Researcher: This antibody Fv covers a mostly helical surface with a few loop residues at its edges, a mix of charged, polar and greasy patches. The target is N-acetylmuramoyl-L-alanine amidase from Enterobacteriaceae, an enzyme that cuts the peptide stems from the sugar chains of the bacterial cell wall.

Target sequence: MPRLNRQIQALIPLAKDIIARYHIKPENVVAHADIAPQRKDDPGPLFPWQQLAQQGIGAWPDAQRVNFYLAGRAPHTPVETASLLELLARYGYDVKPDMTPREQRRVIMAFQMHFRPTLYNGEADAETQAIAEALLEKYGQD

Starting heavy-chain and light-chain sequences: VH: QVQLQESGPGLVAPSQSLSITCTVSGFPLRSYYMNWVRQPPGKGLEWLGMILRSGAILYNSALKSRLSISKDNSKSQVFLKMNSLHTDDTARYYCARTHRYGMAYWGQGTTLTVSS VL: DIVLTQSPASLSASVGETVTITCRASGNVDGWLAWYQQKQGKSPQLLVYYADNLADGVPSRFSGSGSGTQYSLKINSLQPEDFGSYYCQHSYTPNLTFGGGTKLEIK

This is the structural model for those sequences.
């Protein structure tokens, strides 16, 4: 398992205390890029969201459910951008009417930096869609 | 009021193709997963496929080569098409709504008889 | 593909008895298992989802349990309206399958 840097290791007990005190749900532990994808990129794709979720900090999709929603498709198979953005909006990303293609890519890129940091090209693909479905299943209201 | 209603041809000859429509009301189709399930006379339930709200489709692996599922969100309709019908395809065909955990709402079903 | 084997295939019981129906999966389904009731001539109705959660409006005499490959539906204090067929279904792999069914008849 990769070693967390000293700043992240110091963050863990503080974040756990805040989460416990205020009853913060995992899906509400977010960063600037998640809230304001058109203006902010921090903390970027190297932030260890998965490792933090293993410590009880934040949301992470279950790999088995991502595989279920892939439905046998190759991960980079293109999907309809509007369909993916609807899922991201349901999850809580800021998706506005009449976004330009660049604005659409930035929302998708923000989601990928958080949940698929190995490739955050802003392209709507089957793996990104499957991750969004798995997150909605695990943390969504429906 | 959530309602699902299947409609189809009733009787079809072997080797022909089938089209069954599920018309829904009381909810926005785009927000839910829809299933097709069939039941031959006197036998158990067989899941045929599920169309996700995104439009991605899961198919029964044994039947995938003969099945096609699609939908039209604006018309609130889900479609099941099946090619190369056999007499073994004689069954009651249901559509059912789910969102993630199970099929909580079902249509009454429509009977398909495949006979010469 | 995961095969679900229900036991027993048919069962006779009296009103007021407690019965248990089992569903065995050929591979792990990790709690992604639902139970349905079907009365003769009617559409199926969801009873239990995700192994042990009762669907809305289902009486508390029904309960689901299990994990991994072994699952059960328990019906306490059978009522006349409980007779019919019962099916388990998994949603763990993309090929969803039903069990073969259990017919519950009045003794």
């Amino acid at each position: 398992m990769p070693r967390l840097n000293r700043q992240i290791q110091a963050l863990i007990p503080l974040a756990k205390d805040i989460i416990a005190r205020y009853h913060i749900k995992p899906e509400n532990v977010v960063a600037h890029a998640d809230i304001a994808p058109q203006r902010k990129d921090d903390p970027g794709p190297l932030f260890p969201w998965q490792q933090l979720a293993q410590q009880g900090i934040g949301a992470w999709p279950d790999a088995q459910r991502v595989n279920f929603y892939l439905a046998g498709r190759a991960p980079h198979t293109p999907v309809e951008t509007a369909s993916l953005l609807e899922l991201l909006a349901r999850y809580g990303y800021d998706v506005k009417p009449d976004m330009t293609p660049r604005e659409q890519r930035r929302v998708i890129m923000a989601f990928q930096m958080h949940f698929r940091p190995t490739l955050y090209n802003g392209e709507a693909d089957a793996e990104t869609q499957a991750i969004a479905e798995a997150l909605l299943e695990k943390y969504g209201q429906d | 009021q959530v309602q699902l209603q299947e409609s189809g041809p009733g009787l079809v000859a072997p080797s022909q193709s089938l089209s069954i429509t599920c018309t829904v009301s009381g909810f926005p189709l785009r927000s839910y997963y829809m299933n097709w399930v069939r039941q031959p006379p006197g036998k158990g339930l067989e899941w045929l496929g599920m169309i996700l709200r995104s439009g991605a489709i899961l198919y029964n692996s044994a039947l995938k080569s003969r099945l096609s599922i699609s939908k039209d969100n604006s018309k609130s309709q889900v479609f099941l098409k099946m090619n190369s019908l056999h007499t073994d395809d004689t069954a009651r065909y249901y559509c059912a709504r789910t969102h993630r955990y199970g099929m909580a709402y079902w249509g009454q079903g429509t009977t398909l008889t495949v006979s010469s | 593909d995961i095969v679900l084997t229900q036991s027993p295939a048919s069962l006779s019981a009296s009103v007021g008895e407690t019965v248990t129906i089992t569903c065995r999966a050929s591979g792990n389904v990790d709690g992604w298992l639902a139970w349905y009731q079907q009365k003769q001539g009617k559409s199926p109705q969801l009873l239990v989802y995700y192994a042990d959660n009762l669907a809305d409006g289902v009486p508390s005499r029904f309960s689901g349990s299990g994990s991994g490959t072994q699952y059960s539906l328990k019906i306490n204090s059978l009522q006349p309206e409980d007779f019919g067929s019962y099916y388990c279904q998994h949603s763990y792999t993309p090929n969803l399958t039903f069990g073969g069914g259990t017919k519950l008849e009045i003794k």

What does the binder touch at the outset?

Modeller: Everything here is computed, not measured: a model predicts both the structures and how well each design should bind. Numbering is sequential along each chain.

On the target, Phe68 and Tyr69 form an aromatic patch, with Gln64 and Arg65 beside it. Glu86, Leu87 and Arg90 lie on another helical stretch, and Gln129, Glu133, Leu136 and Glu137 on a third, which leads into the loop at Gly140 to Asp142. Heavy-chain Met50 and Leu58, with light-chain Pro94 and Leu96, rest against target Phe68. Heavy-chain Arg53 forms a salt bridge with target Glu133, while heavy-chain Arg100 and Tyr101 reach the target's backbone around Glu137. Light-chain Trp32 lies against target Arg65 and Glu137.

Researcher: The first step pairs heavy-chain p.Arg30Lys, in CDR-H1, with light-chain p.Tyr92Trp, in CDR-L3. How does it compare with the start?

Modeller: It scores level with the start, which stays the running best. Heavy-chain Arg30 only grazes target Glu86, and Lys30 settles against it more fully. Light-chain Tyr92 lies on target Gln64 and also hydrogen-bonds to it through its own backbone. Trp92 keeps the packing but not that bond. A plausible reason for the tie is that both substitutions are conservative: one positive charge replaces another, and one aromatic replaces another.

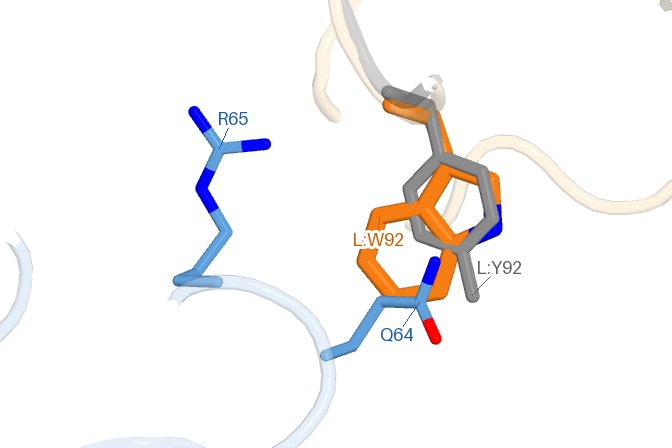
Light-chain p.Tyr92Trp beside target Gln64 and Arg65, with the old side chain gray, the new one orange and the target's residues blue. Only one of the repeated predictions is pictured each time, with dashes for its possible hydrogen bonds; the discussion ignores those that don't recur across predictions.

Researcher: Still from the start, the next step combines heavy-chain p.Met34Val, in CDR-H1, with heavy-chain p.His99Arg, in CDR-H3. What happens?

Modeller: This pair ranks better and becomes the running best, so both substitutions are carried forward. The local contacts don't explain it. Residue 34 has no steady target contact before or after, and His99's slight touch on target Asp142 isn't steadily kept by Arg99. Elsewhere, heavy-chain Arg30 now forms a salt bridge with target Glu86, which may help, but the two substitutions can't be separated.

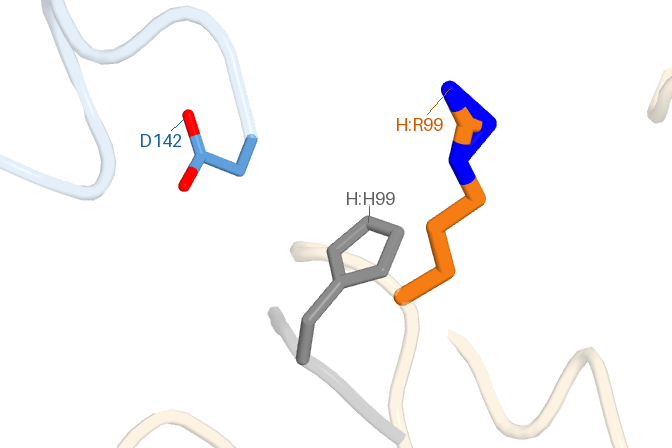
Heavy-chain p.His99Arg near target Asp142.

Researcher: On that background, light-chain p.Trp32Gln, in CDR-L1, joins light-chain p.Pro94Val, in CDR-L3. Does polarity at position 32 suit the target?

Modeller: The design scores far below the running best, so neither substitution is kept. Trp32 lies across target Arg65 and Glu137. Gln32 hydrogen-bonds to both and still touches Arg65, and Val94 stays against target Phe68 as Pro94 did. New heavy-chain contacts appear too: Ser31 bonds to target Glu86, Ser54 to target Gln129, and Ala56 meets target Arg73. The salt bridge from heavy-chain Arg30 to Glu86 disappears, however. Losing the broad aromatic surface at position 32 probably hurts, though Val94 may share the blame.

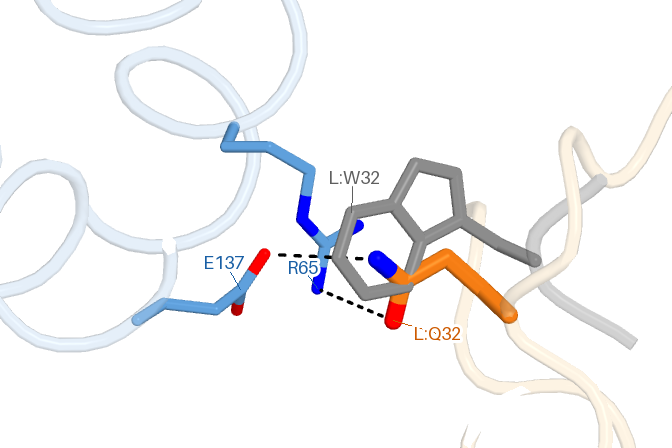
Light-chain p.Trp32Gln beside target Arg65 and Glu137.

Researcher: Next come heavy-chain p.Arg100Phe, in CDR-H3, and light-chain p.Thr93Ala, in CDR-L3. Can an aromatic replace that arginine?

Modeller: The pair ranks worse than the running best and is dropped. The side chain of heavy-chain Arg100 hydrogen-bonds to the target's backbone at Glu137 and Gly140 and rests on Asp142. Phe100 lies against Leu136 and Glu137 instead. At light-chain position 93, contact with target Phe68 is slight either way. The likeliest reason is that phenylalanine's side chain cannot make arginine's hydrogen bonds, and new bonds from heavy-chain Ser54 to Gln129 and from light-chain Tyr92's backbone to Arg65 don't make up the difference.

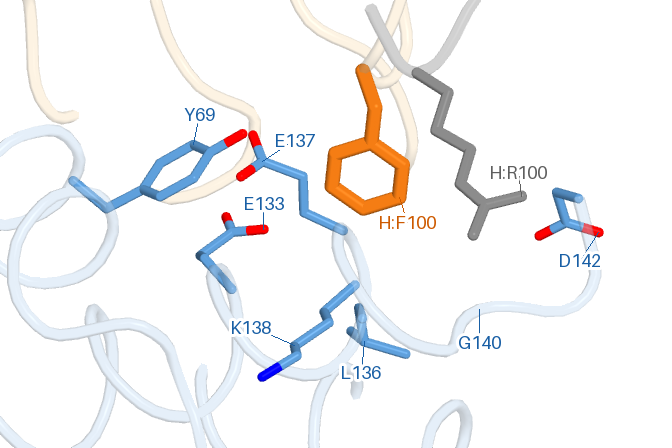
Heavy-chain p.Arg100Phe among target Tyr69, Glu133, Leu136, Glu137, Lys138, Gly140 and Asp142.

Researcher: What about heavy-chain p.Arg53Ala, in CDR-H2, together with light-chain p.Pro94Ser, in CDR-L3?

Modeller: That step also scores below the running best, which stands. Heavy-chain Arg53 touches target Leu87 and Glu133 and forms a salt bridge with Glu133, although target Arg90 puts a like charge nearby. Ala53 has no steady contact with the target. On the light chain, Ser94 makes only a light touch on Phe68, where Pro94 rests firmly. Both new side chains are small, so lost contact is a reasonable explanation, but the two losses can't be weighed separately.

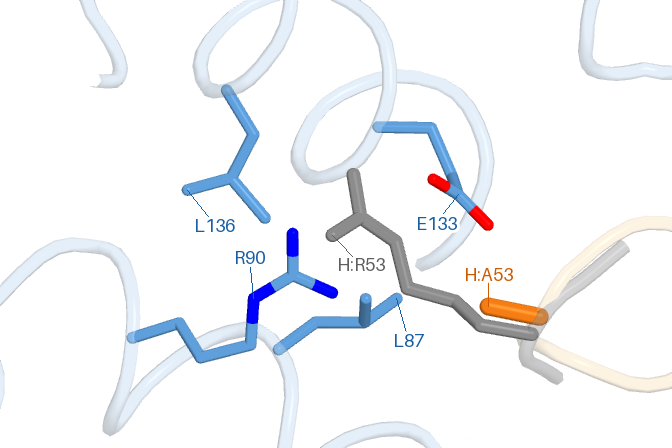
Heavy-chain p.Arg53Ala near target Leu87, Arg90, Glu133 and Leu136.

Researcher: Now position 53 gets a longer, uncharged side chain: heavy-chain p.Arg53Met, with light-chain p.Ser91Glu in CDR-L3. Is the salt bridge essential?

Modeller: Apparently not in this pairing, which ranks neither better nor worse than the running best and isn't adopted. Met53 gives up the salt bridge with target Glu133 but keeps its contact with Leu87. Perhaps that retained nonpolar contact, on a side chain of useful length, offsets the lost charge pairing. At light-chain position 91, the hydrogen bond to target Arg65 comes from the binder's backbone, and it survives the change from serine to glutamate.

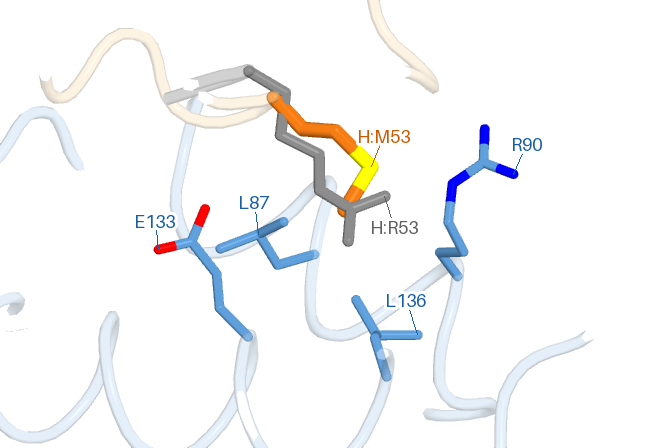
Heavy-chain p.Arg53Met near target Leu87, Arg90, Glu133 and Leu136.

Researcher: The following step changes two CDR-L3 residues, light-chain p.Tyr92Asn and light-chain p.Leu96Trp. How does the loop take it?

Modeller: Badly: it scores far below the running best and goes no further. Before the step, Tyr92 lies on target Gln64 and Leu96 on target Phe68. Afterwards, the model cannot place either new side chain with confidence, so there are no reliable new contacts to read. One possible reason is size, with Asn92 too small to replace the tyrosine and Trp96 too bulky for leucine's place. Which one does the damage is unknown.

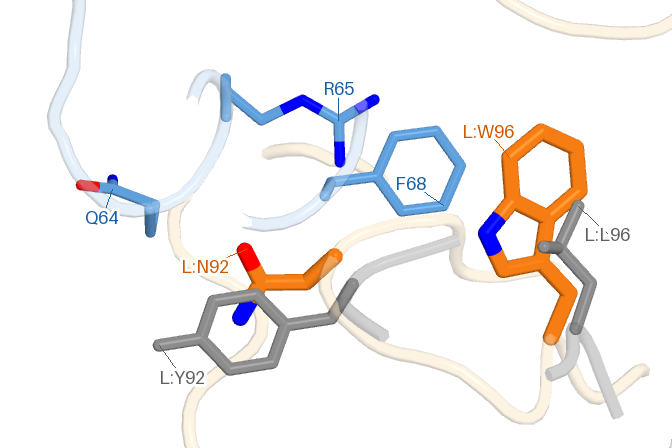
Light-chain p.Tyr92Asn and light-chain p.Leu96Trp near target Gln64, Arg65 and Phe68.

Researcher: Then heavy-chain p.Ser54Asn, in CDR-H2, is tried with light-chain p.Leu96Pro, in CDR-L3. What changes?

Modeller: The design ranks worse, leaving the running best in place. Heavy-chain Ser54 hydrogen-bonds through its backbone to target Ser83 and rests against Gln129. Asn54 stays on Gln129 and adds a hydrogen bond to it, but the Ser83 bond is gone. Light-chain Pro96 loses the steady contact that Leu96 has with target Phe68. That lost nonpolar contact is a likely contributor, although the step doesn't isolate it from the change at position 54.

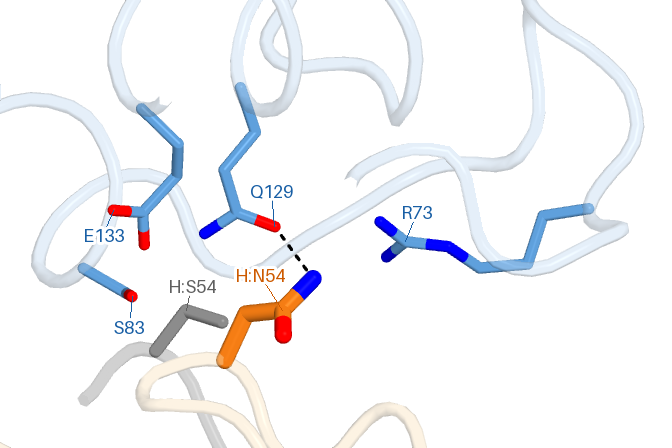
Heavy-chain p.Ser54Asn near target Arg73, Ser83, Gln129 and Glu133.

Researcher: Heavy-chain p.Leu58Ile, in CDR-H2, comes next, alongside light-chain p.Tyr92Arg in CDR-L3. Does either hold its ground?

Modeller: Together they score below the running best, and neither is retained. Heavy-chain Ile58 touches target Phe68 and Ala71 just as Leu58 does. Light-chain Arg92 no longer rests on Gln64, though its backbone hydrogen-bonds to Arg65, and heavy-chain Ser54 gains a bond to Gln129. The lost aromatic packing at light-chain position 92 looks the likelier cause, but a subtle cost from Ile58 can't be excluded.

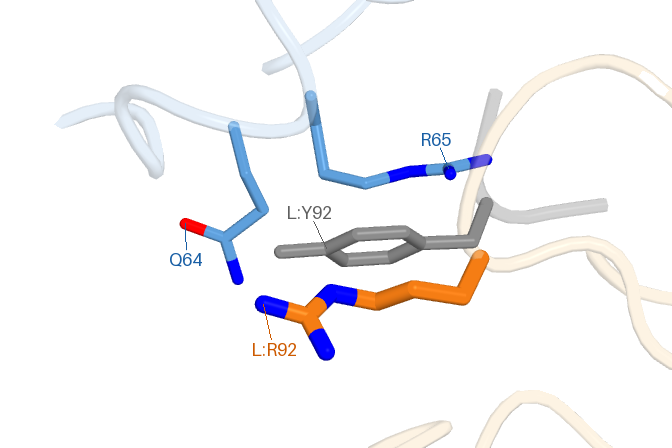
Light-chain p.Tyr92Arg beside target Gln64 and Arg65.

Researcher: Two CDR-H1 substitutions follow, heavy-chain p.Ser31Arg and heavy-chain p.Tyr33His. Arg31 would sit near target Arg90, so how does this fare?

Modeller: It ranks better and is the new running best, with both substitutions carried forward. Yet the contacts don't account for the gain. Ser31 hydrogen-bonds to target Arg90, whereas Arg31 lies against that residue with a like charge close by. Tyr33 rests on Tyr69 and Glu133 and bonds to Glu133, but His33 only brushes both. The improvement belongs to the pair, and its source stays open.

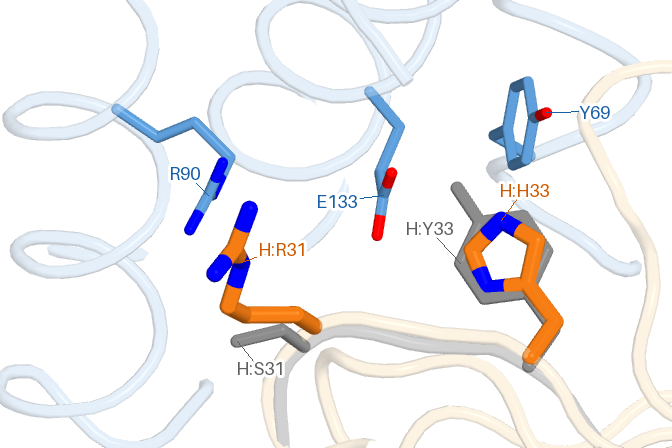
Heavy-chain p.Tyr33His and p.Ser31Arg near target Tyr69, Arg90 and Glu133.

Researcher: From this new background, heavy-chain p.Arg99Gly, in CDR-H3, is paired with light-chain p.Trp32Phe, in CDR-L1. What is the verdict?

Modeller: The step scores neither above nor below the running best, which is unchanged. Heavy-chain residue 99 has only a faint contact with target Asp142 as either arginine or glycine. Light-chain Phe32 stays against target Arg65 but leaves Glu137. Elsewhere, heavy-chain Arg31 gains a salt bridge with Glu86 and light-chain Tyr92 a backbone bond to Arg65, while heavy-chain Ser54 loses its bond to Ser83. Phenylalanine probably does well enough at position 32 because it is still aromatic.

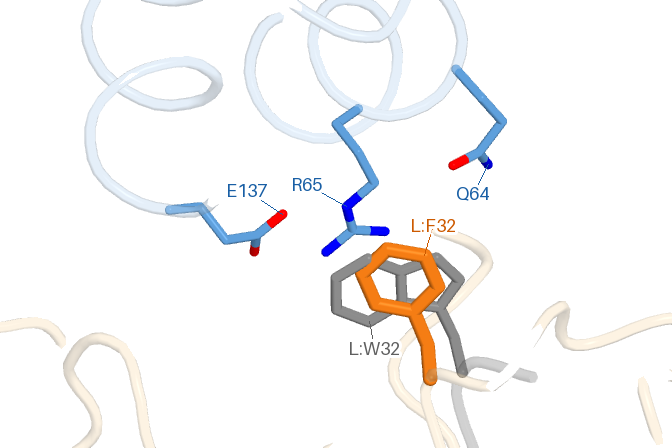
Light-chain p.Trp32Phe near target Gln64, Arg65 and Glu137.

Researcher: Position 53 returns with heavy-chain p.Arg53His, this time beside light-chain p.Tyr92Thr. Can histidine do the job?

Modeller: This combination ranks far worse than the running best and is rejected. Heavy-chain His53 keeps contact with target Leu87 and Glu133 and hydrogen-bonds to Glu133, but the salt bridge goes. Light-chain Thr92 has only weak contact with Gln64, Arg65 and Phe68, in place of Tyr92's packing and backbone bond at Gln64. Heavy-chain Ser54 and Arg100 also lose their contacts with Gln129 and Asp142, and a new bond from light-chain Asp30 to Gln64 doesn't compensate. Swapping the aromatic at position 92 for a small side chain may explain much of the drop, but His53 is not cleared.

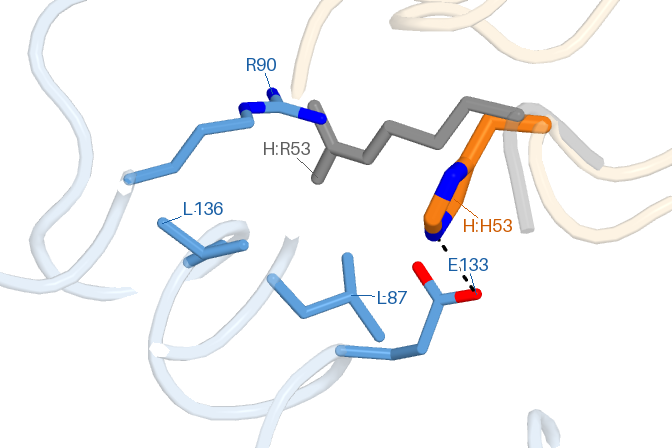
Heavy-chain p.Arg53His near target Leu87, Arg90, Glu133 and Leu136.

Researcher: Heavy-chain p.Arg99Lys and light-chain p.Trp32Tyr revisit two earlier positions. Does this pair move the design?

Modeller: No, it ranks on a par with the running best, which is kept. Heavy-chain Lys99 rests on target Asp142 more fully than Arg99. Light-chain Tyr32 stays on Arg65 and hydrogen-bonds to Asp62, but gives up Glu137. Heavy-chain Ser54 loses its bond to Ser83, and Arg100 its bond to the backbone of Gly140. The even result may reflect conserved character, since the charge at 99 and the aromatic ring at 32 both remain.

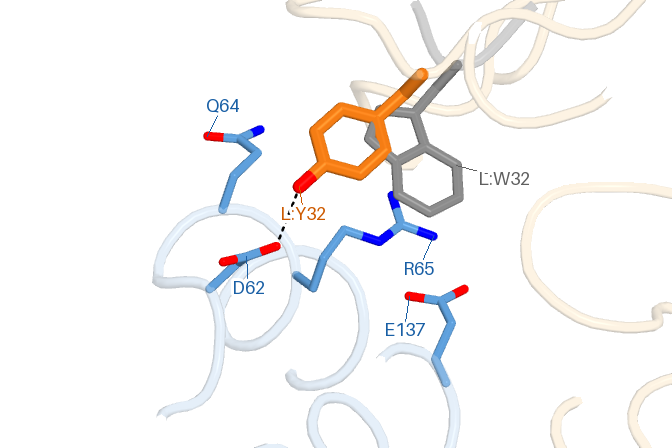
Light-chain p.Trp32Tyr near target Asp62, Gln64, Arg65 and Glu137.

Researcher: The last step brings back heavy-chain p.Arg30Lys, now with heavy-chain p.Ser54Tyr in CDR-H2. What does the larger residue do?

Modeller: The pair scores above the running best and replaces it. Heavy-chain Lys30 keeps Arg30's salt bridge with target Glu86, without the like charge that Arg30 has close to Arg90. Tyr54 gives up Ser54's backbone bond to Ser83, but its side chain bonds to the backbone of Tyr69 and lies against Leu87, Gln129 and Glu133. Heavy-chain His33 also gains a hydrogen bond to Glu133. Tyrosine's larger surface is a likely source of the gain, though Lys30 may contribute.

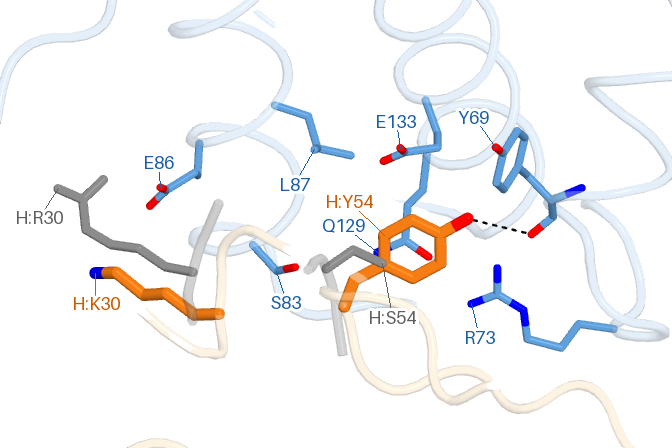
Heavy-chain p.Ser54Tyr and p.Arg30Lys near target Tyr69, Arg73, Ser83, Glu86, Leu87, Gln129 and Glu133.

Researcher: So which design finishes on top, and by how much?

Modeller: This last one does, and it is predicted to rank far better than the start. It carries heavy-chain Lys30, Arg31, His33, Val34, Tyr54 and Arg99, on an unchanged light chain.

Final heavy-chain and light-chain sequences: VH: QVQLQESGPGLVAPSQSLSITCTVSGFPLKRYHVNWVRQPPGKGLEWLGMILRYGAILYNSALKSRLSISKDNSKSQVFLKMNSLHTDDTARYYCARTRRYGMAYWGQGTTLTVSS VL: DIVLTQSPASLSASVGETVTITCRASGNVDGWLAWYQQKQGKSPQLLVYYADNLADGVPSRFSGSGSGTQYSLKINSLQPEDFGSYYCQHSYTPNLTFGGGTKLEIK

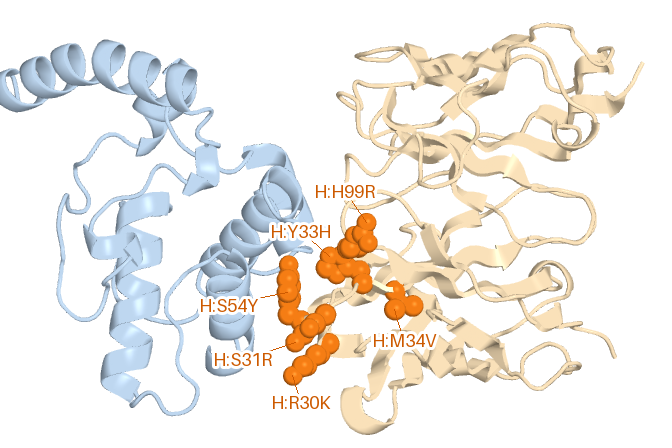
The whole final complex, with the target pale blue, the binder pale orange and the side chains that differ from the start as orange spheres.

Researcher: What, then, does this target want from a binder?

Modeller: The predictions favor an aromatic at light-chain position 32, against target Arg65: phenylalanine and tyrosine hold level with tryptophan, while the step with glutamine falls far behind. Light-chain position 92 also seems to want an aromatic beside Gln64, since tryptophan holds level but every step with asparagine, arginine or threonine loses ground. Each of those had a partner, so the size of the effect is uncertain.

Around target Phe68, nonpolar contacts from heavy-chain Met50 and Leu58 and light-chain Pro94 and Leu96 are worth keeping. Steps with tryptophan or proline at light-chain 96, or with valine or serine at 94, all rank worse, again with partners involved.

On the heavy chain, position 100 favors arginine, whose side chain reaches the target's backbone. Position 53 seems to need reach: arginine serves well and methionine holds level, while the steps with alanine and histidine fall behind. Position 54 appears to welcome a large aromatic such as tyrosine, and positive charge at 30 and 31 suits target Glu86. Position 99 looks tolerant.

The things to avoid are small or polar replacements where an aromatic lies flat on the target's surface, and the loss of arginine at 100. The gains from Val34 with Arg99, and from Arg31 with His33, are best treated as pairs whose cause is still unknown.